Student: What are the two sequences?

Tutor: The target is an adenine methyltransferase from the Terrabacteria group, or possibly one domain of it: MGGHRVFCNPPYGREIGKWVEKAFRTNEDHGNLVVMLLPARTDTKWFHDYIYHKAEIRFIRGRLKFGDSKNSAPFPSMVVVYGQKGN

The starting design is a 91-residue minibinder: SRLLDRRLRALARVNERQNRRLGRDIGIVIELDRGAAVRIEPASRRLSAKEKAELRRFAREMYIIVARILYGDAGPPDEPEVTVSFRPAAN

Co-folded model of the target and the binder:
């Protein structure tokens, strides 16, 4: 993520918090719009450190299935927005 | 609001299809400042030509939805050429 106006769908692994921190810092340091698609893991340190009361959150209702899939997604999704700052 | 909810659900559906087909360890970054450039950042594995082609299609689907979320039905001001590039996997 290069500090531009970006949409980021990060890898959903153990490093996801580093992607979230980078998005937060990018917006804090440069004021750029950053939009993320994330699992709605509201119990995590990265959610509380970088999202809760720091970004706009749009929770996506329900868990999604695809065609004849037998399983839903492991977590619901949320879209997180670090809004562009006017300076 | 109902249109935004529909678009958000569509975006999540594309992401879930990507995850099912390719795994959850592949990221997509879409940079909007210079038109539609899409970088794909695989975690640590090498992707086959078939997997790269699938990922290009997912990235294009996500770009279209994100553009509608950000810019409405008109999309970005110009019809962008969506360029998809891959970062090399780590050794």
């Amino acid at each position: 993520m290069g500090g531009h106006r970006v949409f980021c769908n990060p890898p959903y692994g153990r490093e996801i918090g580093k992607w979230v921190e980078k998005a937060f810092r990018t917006n804090e340091d440069h004021g750029n719009l950053v939009v993320m698609l994330l699992p709605a893991r509201t119990d995590t340190k990265w959610f509380h450190d970088y999202i809760y009361h720091k970004a706009e959150i749009r929770f996506i209702r329900g868990r999604l299935k695809f065609g004849d899939s037998k399983n839903s997604a492991p977590f619901p999704s949320m879209v997180v927005v670090y809004g562009q700052k006017g300076n | 609001s109902r249109l935004l909810d529909r678009r958000l659900r569509a975006l999540a559906r594309v992401n879930e299809r990507q995850n099912r087909r390719l795994g959850r360890d592949i990221g997509i970054v879409i940079e909007l400042d210079r038109g539609a450039a899409v970088r794909i950042e695989p975690a640590s594995r090498r992707l086959s030509a078939k997997e790269k082609a699938e990922l290009r299609r997912f990235a294009r689907e996500m770009y279209i939805i994100v553009a509608r979320i950000l810019y409405g039905d008109a999309g970005p001001p110009d019809e962008p050429e969506v360029t998809v590039s891959f970062r090399p996997a780590a050794n």

Student: Where do they meet?

Tutor: The binder's first strand pairs with the target's backbone at Arg5, Phe7 and Asn9. Its first helix lies across the target's Phe7, Leu37, Ile60 and Phe66, and its second helix covers the target's Phe7 and Leu33. All the structures and binding effects here come from computation, and none is measured.

Student: What does glutamine in place of the binder's Glu16 do?

Tutor: It is predicted to be neutral, so the starting design remains the baseline. This first-helix residue trades contact with the target's Phe66 and Ala73 for Leu64, suggesting that its charge matters little.

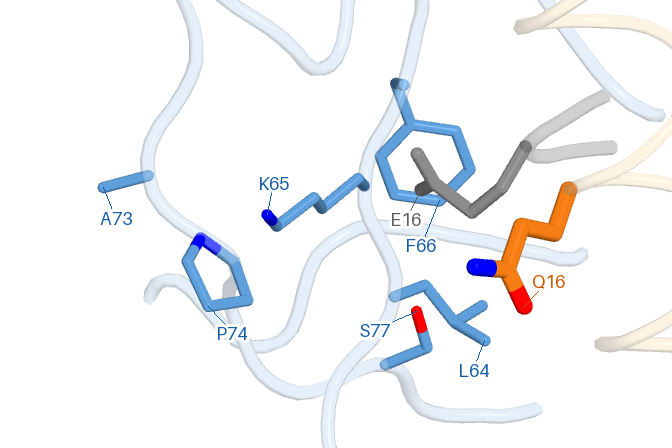
Glutamine in place of Glu16 near the target's Leu64, Phe66 and Ala73, with the old side chain gray, the new one orange and target residues blue. Dashes in these pictures mark polar contacts in a single prediction; the description keeps to bonds found in a majority of the models.

Student: And phenylalanine in place of Arg17, valine in place of Gly27 and aspartate in place of Val29?

Tutor: That variant comes out far behind in the prediction, with no reliable placement on the target. In the baseline, Arg17 rests on the target's Phe66, while strand residues Gly27 and Val29 graze the target's Pro10 and Trp19, respectively. Added bulk or charge may disturb strand pairing, but the mutations cannot be separated.

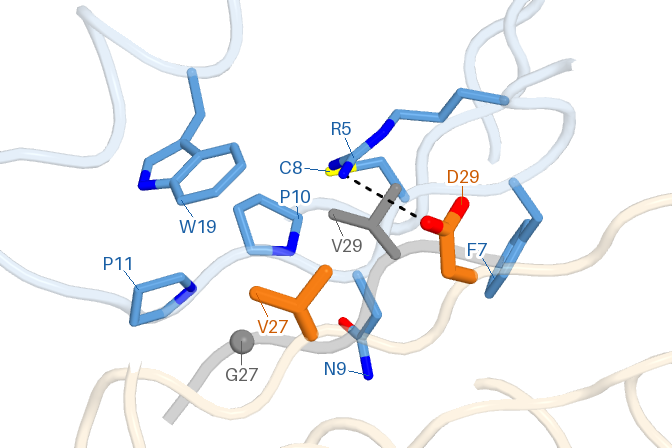
Valine in place of Gly27 and aspartate in place of Val29, near the target's Asn9, Pro10 and Trp19.

Student: What about glutamate in place of Arg13, tyrosine in place of Asn15, phenylalanine in place of Arg24 and valine in place of Ile28?

Tutor: Together they are predicted to be deleterious. Position 13 loses the target's Leu64 and Phe66, and position 15 swaps its hydrogen bond to the target's Asn9 for one to the backbone of Pro10. Loop residue Phe24 adds contact with the target's Phe66, and Val28 keeps the strand pairing. The first-helix changes may outweigh the added packing.

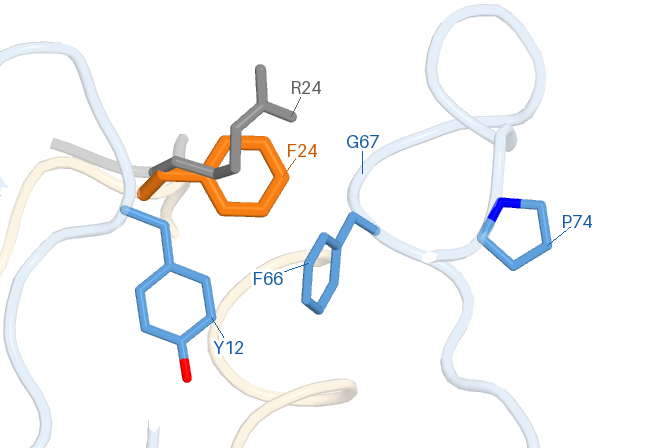
Phenylalanine in place of Arg24, near the target's Tyr12 and Phe66.

Student: How about glutamate in place of both Arg9 and Gly27, with glutamine in place of Glu31?

Tutor: The predicted loss is large, and the binding arrangement becomes uncertain. Arg9 had hydrogen-bonded to the backbone of the target's Arg61, while the two strand residues made only glancing contact. Reversing a charge or crowding position 27 could be responsible.

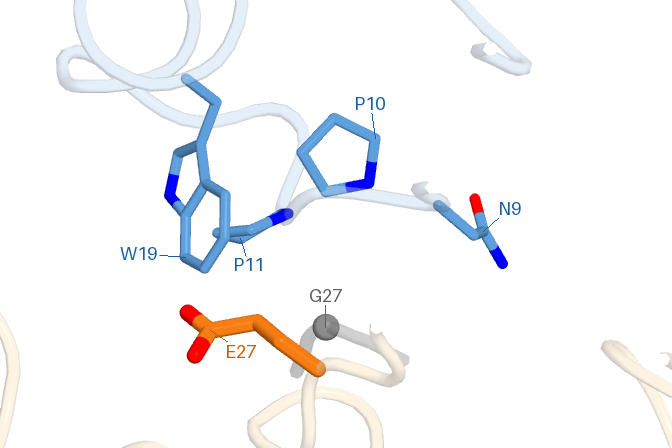
Glutamate in place of Gly27, near the target's Asn9, Pro10 and Pro11.

Student: Suppose we have aspartate in place of Asn15, valine in place of Ile30 and glutamate in place of Asp33?

Tutor: These are predicted to be strongly deleterious, leaving no trustworthy complex. Each looks conservative, but each alters a contact: Asn15 hydrogen-bonds to the target's Asn9, Ile30 lies on its Phe7, and Asp33 forms a salt bridge with its Arg5. Aspartate, for instance, lacks asparagine's hydrogen-bond donor.

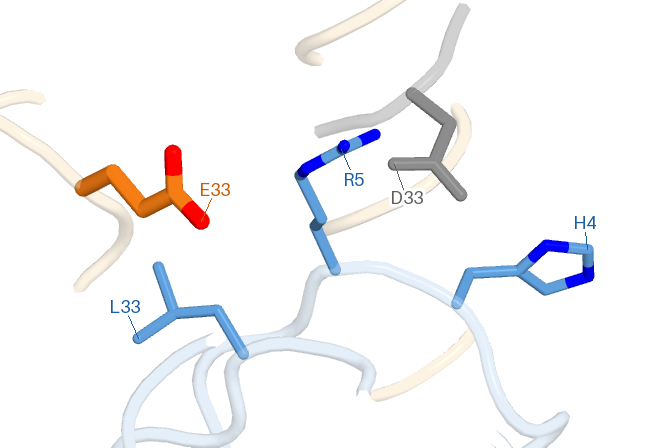
Glutamate in place of Asp33 near the target's His4 and Arg5, with the variant laid onto the earlier design's pose.

Student: What does leucine in place of Ala89 do?

Tutor: It comes out ahead in the prediction and becomes the baseline. Neither side chain at this tail position touches the target consistently, and the binder's Arg9 loses its hydrogen bond to the target's Arg61. The contacts don't explain the gain.

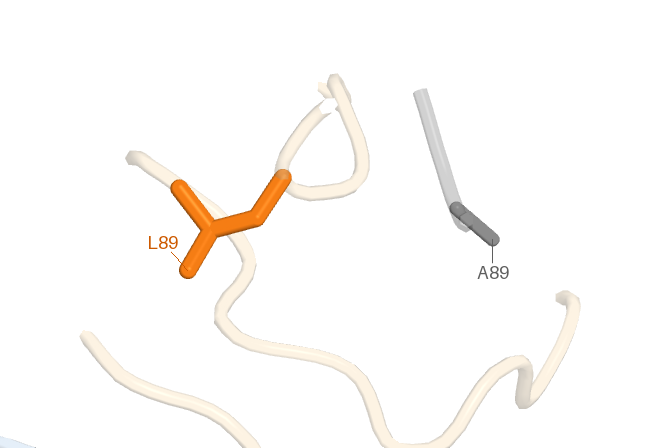
Leucine in place of Ala89, with the old binder laid onto the new pose and no target residue close enough to draw.

Student: And glutamine in place of Leu11, tryptophan in place of Arg39, and threonine in place of both Glu41 and Tyr71?

Tutor: The variant falls far behind in the prediction. Position 11 lets go of the target's Phe7, position 41 of Pro11 and Trp19, and position 71 of its hydrogen bond to Arg5. Removing Arg39's charge from near the target's Lys22 might help, but apparently cannot offset these losses.

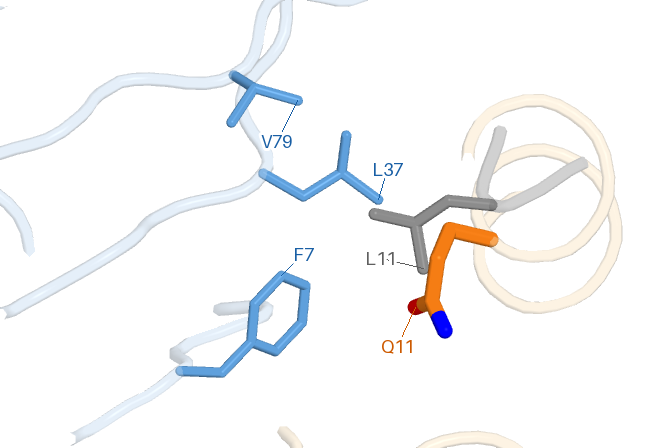
Glutamine in place of Leu11, near the target's Phe7, Leu37 and Val79.

Student: What about phenylalanine in place of Leu8, arginine in place of Glu16 and aspartate in place of Gly27?

Tutor: They bring a large predicted loss, with no dependable docking. Leu8 had nestled against the target's Arg58, Ile60 and Val79, and Glu16 against its Leu64 and Phe66. Replacing Gly27 again accompanies an uncertain complex, which makes it a suspect without isolating it.

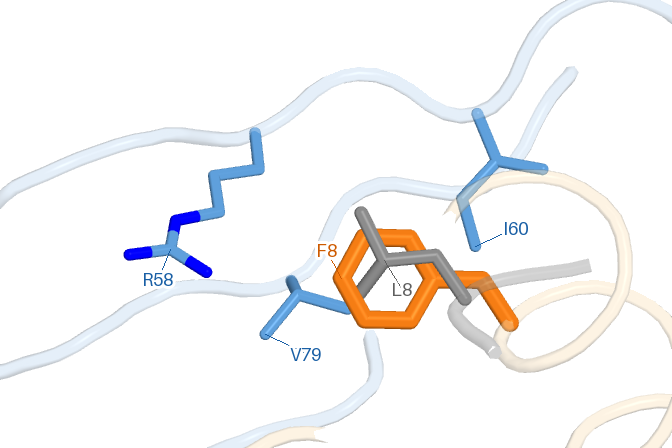
Phenylalanine in place of Leu8, near the target's Arg58, Ile60 and Val79.

Student: How about glutamate in place of Asp5, aspartate in place of Leu11 and phenylalanine in place of Ile28?

Tutor: This set is predicted to be highly deleterious, and its placement is unreliable. In the baseline, Asp5 forms a salt bridge with the target's Arg61, Leu11 covers its Phe7, and Ile28 pairs with its Asn9. Burying a charge against Phe7 is one plausible cause.

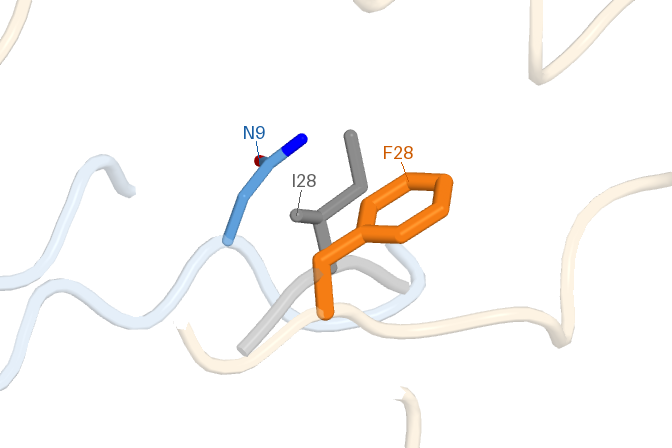
Phenylalanine in place of Ile28, beside the target's Asn9.

Student: And tyrosine in place of Leu8, methionine in place of Ile30 and phenylalanine in place of Leu70?

Tutor: That is a predicted gain, and all three carry forward. On the second helix, Phe70 keeps leucine's contacts with the target's Leu33 and Val35, adds Arg5, Val6 and Phe7, and makes a backbone hydrogen bond to Arg5. Met30 preserves the pairing with the target's Phe7. Tyr8 keeps the target's Arg58 and Val79 but loses Ile60, while the binder's Asp5 gains a salt bridge to Arg58. The ring at 70 may fill this largely nonpolar surface better, though the credit is shared.

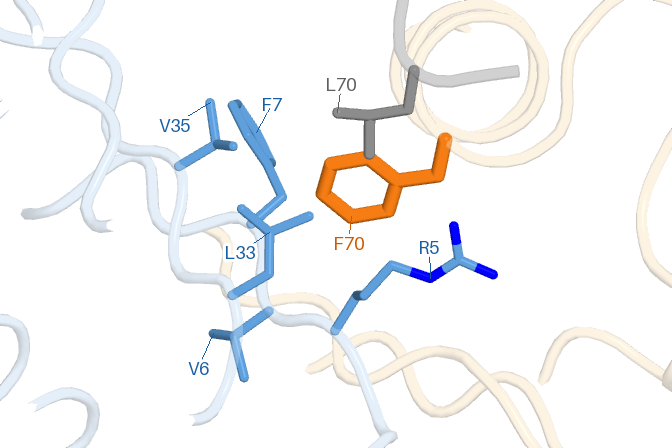
Phenylalanine in place of Leu70, near the target's Arg5, Val6, Phe7, Leu33 and Val35.

Student: What does proline in place of Asp25 do?

Tutor: It comes out behind in the prediction. Proline sits closer against the target's Pro11 and Tyr12 than aspartate does, but neighboring binder residue Arg24 loses its backbone hydrogen bond to Tyr12. The rigid ring probably reshapes the loop.

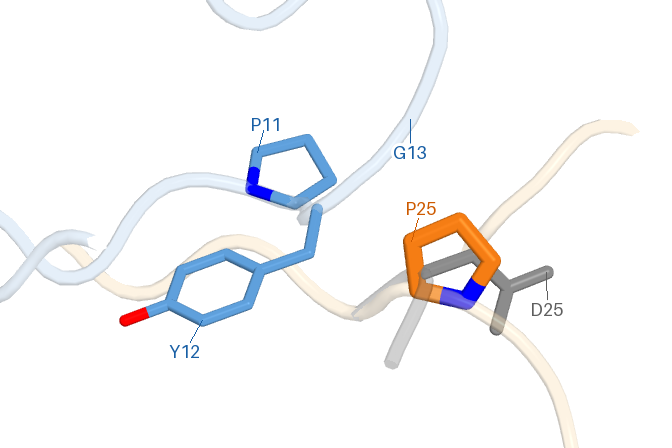
Proline in place of Asp25, near the target's Pro11 and Tyr12.

Student: And proline in place of Ile28?

Tutor: Alone, it causes a large predicted loss. The backbone hydrogen bond to the target's Asn9 survives and packing there increases, so the contacts don't account for it. Proline lacks an amide hydrogen and restricts the backbone, which may strain the binder's strand.

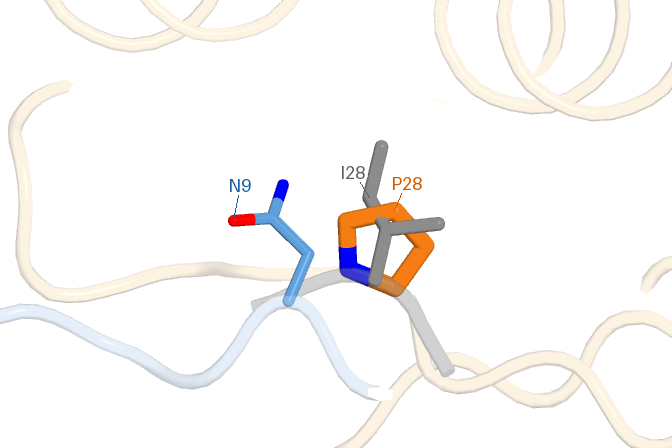
Proline in place of Ile28, beside the target's Asn9.

Student: What about valine in place of Ala12, proline in place of Ile28 and leucine in place of Val66?

Tutor: The combination is predicted to be strongly deleterious. Val12 reaches the target's Leu37, Ile60 and Leu64, where alanine made little contact, and Leu66 stays on its Phe7. However, the binder's Asn15 and Arg24 lose their hydrogen bonds to the target's Tyr12. Pro28 could suffice to explain the result, so the other mutations are hard to judge.

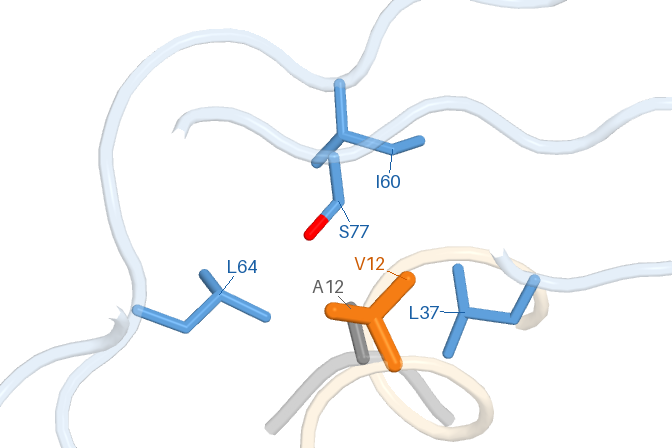
Valine in place of Ala12, near the target's Leu37, Ile60 and Leu64.

Student: And proline in place of both Asp25 and Ile28, with leucine in place of Val66?

Tutor: This lands far behind in the prediction. Pro28 and Leu66 keep their target partners, but Pro25 makes no lasting contact. The binder's Arg24 and Phe70 lose backbone hydrogen bonds to the target's Tyr12 and Arg5, respectively, so both ends of the paired region seem to loosen.

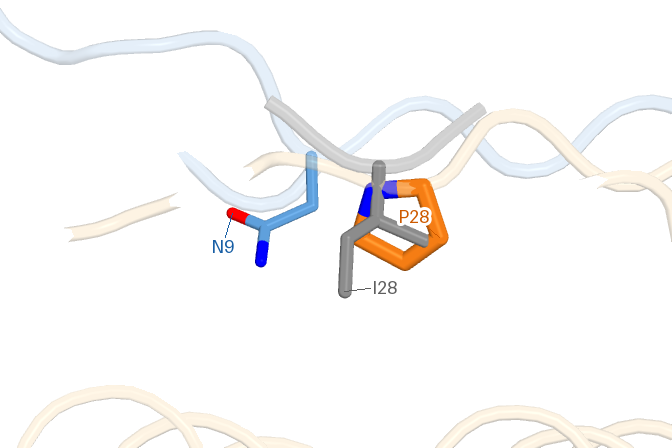
Proline in place of Ile28, next to the target's Asn9.

Student: How does tryptophan in place of Val66 fare?

Tutor: The predicted loss is large. It keeps the target's Phe7 and adds Val35, but the binder's Phe70 loses the target's Val6 and its hydrogen bond to Arg5, and the binder's Tyr71 also slips off Arg5. The bulky ring probably displaces the end of the second helix.

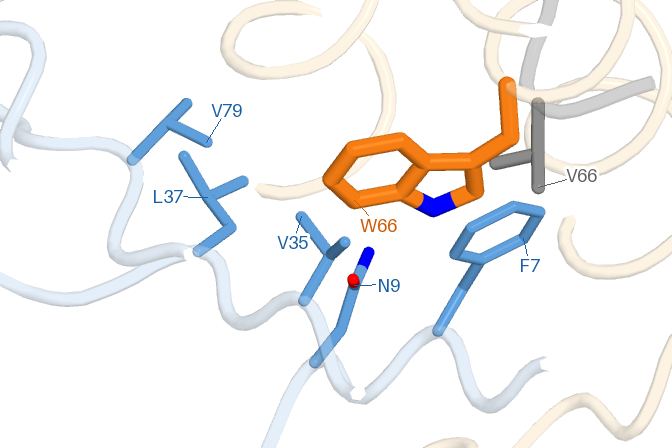
Tryptophan in place of Val66, near the target's Phe7 and Val35.

Student: And glutamine in place of Asn91?

Tutor: It is predicted to be neutral, and the baseline stands. The terminal asparagine has no regular target partner, and glutamine only brushes the target's Lys22.

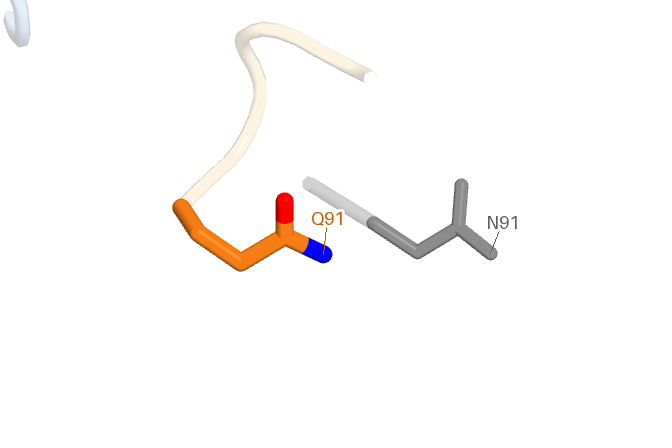
Glutamine in place of Asn91, with the old binder laid onto the new pose and no target residue close enough to draw.

Student: What about methionine in place of Leu11, alanine in place of Glu16, tyrosine in place of Arg24 and isoleucine in place of Val29?

Tutor: These are predicted to be beneficial and join the baseline. Met11 extends from the target's Phe7 to Leu37, and Ile29 adds its Cys8 to Trp19. Tyr24 keeps the backbone bond and packing with the target's Tyr12, exchanging Pro74 for Phe75. Position 16 still only grazes the target's Ala73. Fuller nonpolar packing with the pairing intact may explain the gain, though no mutation is isolated.

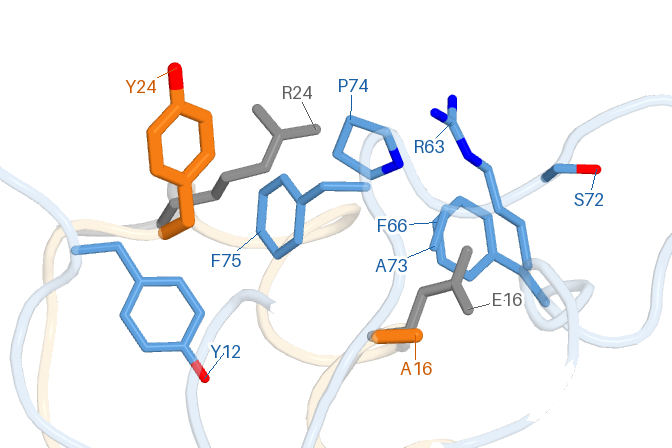
Tyrosine in place of Arg24 and alanine in place of Glu16, near the target's Tyr12, Ala73 and Phe75.

Student: And threonine in place of Asn15, glutamate in place of Ala16 and proline in place of Ile28?

Tutor: The variant comes out far behind in the prediction, without a credible docked structure. Asn15 had hydrogen-bonded to the target's Asn9 and Tyr12, which threonine may be unable to reach. Glu16 restores an earlier residue, while Pro28 is already a predicted liability.

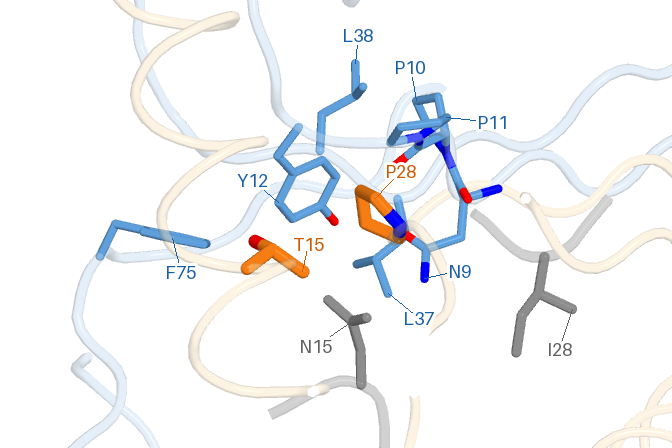
Threonine in place of Asn15 and proline in place of Ile28 near the target's Asn9 and Tyr12, with the variant laid onto the earlier design's pose.

Student: Which design is best overall?

Tutor: The baseline carrying Tyr8, Met11, Ala16, Tyr24, Ile29, Met30, Phe70 and Leu89 is far ahead of the start in the prediction, with a confidently modelled interface: SRLLDRRYRAMARVNARQNRRLGYDIGIIMELDRGAAVRIEPASRRLSAKEKAELRRFAREMYIIVARIFYGDAGPPDEPEVTVSFRPLAN

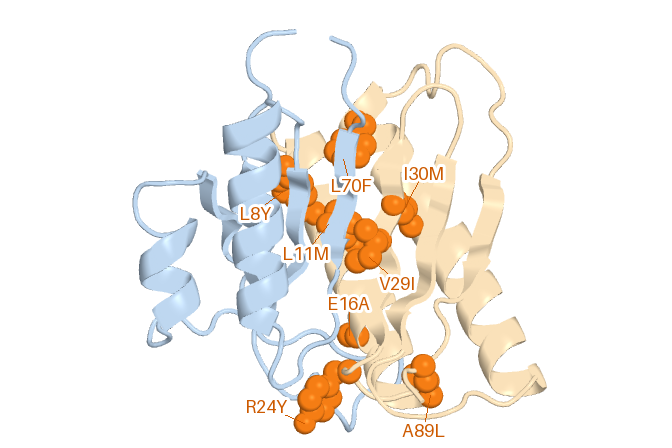
The whole final complex, with the target pale blue, the binder pale orange and side chains that differ from the start as orange spheres.

Student: So what does this target want from a binder?

Tutor: The predictions favor backbone pairing from binder positions 24, 28, 30 and 32 to the target's Tyr12, Asn9, Phe7 and Arg5. They favor nonpolar side chains around the target's Phe7: methionine at 11 and 30, a compact valine at 66 and phenylalanine at 70. The best design also sets Tyr8 against the target's Arg58 and Val79, Tyr24 against its Tyr12 and Phe75, and Ile29 against its Trp19. Binder Asn15 supplies hydrogen bonds, and Asp5 a salt bridge. Many of these preferences come from grouped mutations and remain tentative.

The clearest things to avoid are proline at 25 or 28 and tryptophan at 66, each a predicted loss despite added contact. With less certainty, the predictions also disfavor replacing Gly27 or Asn15, or putting a polar side chain at 11.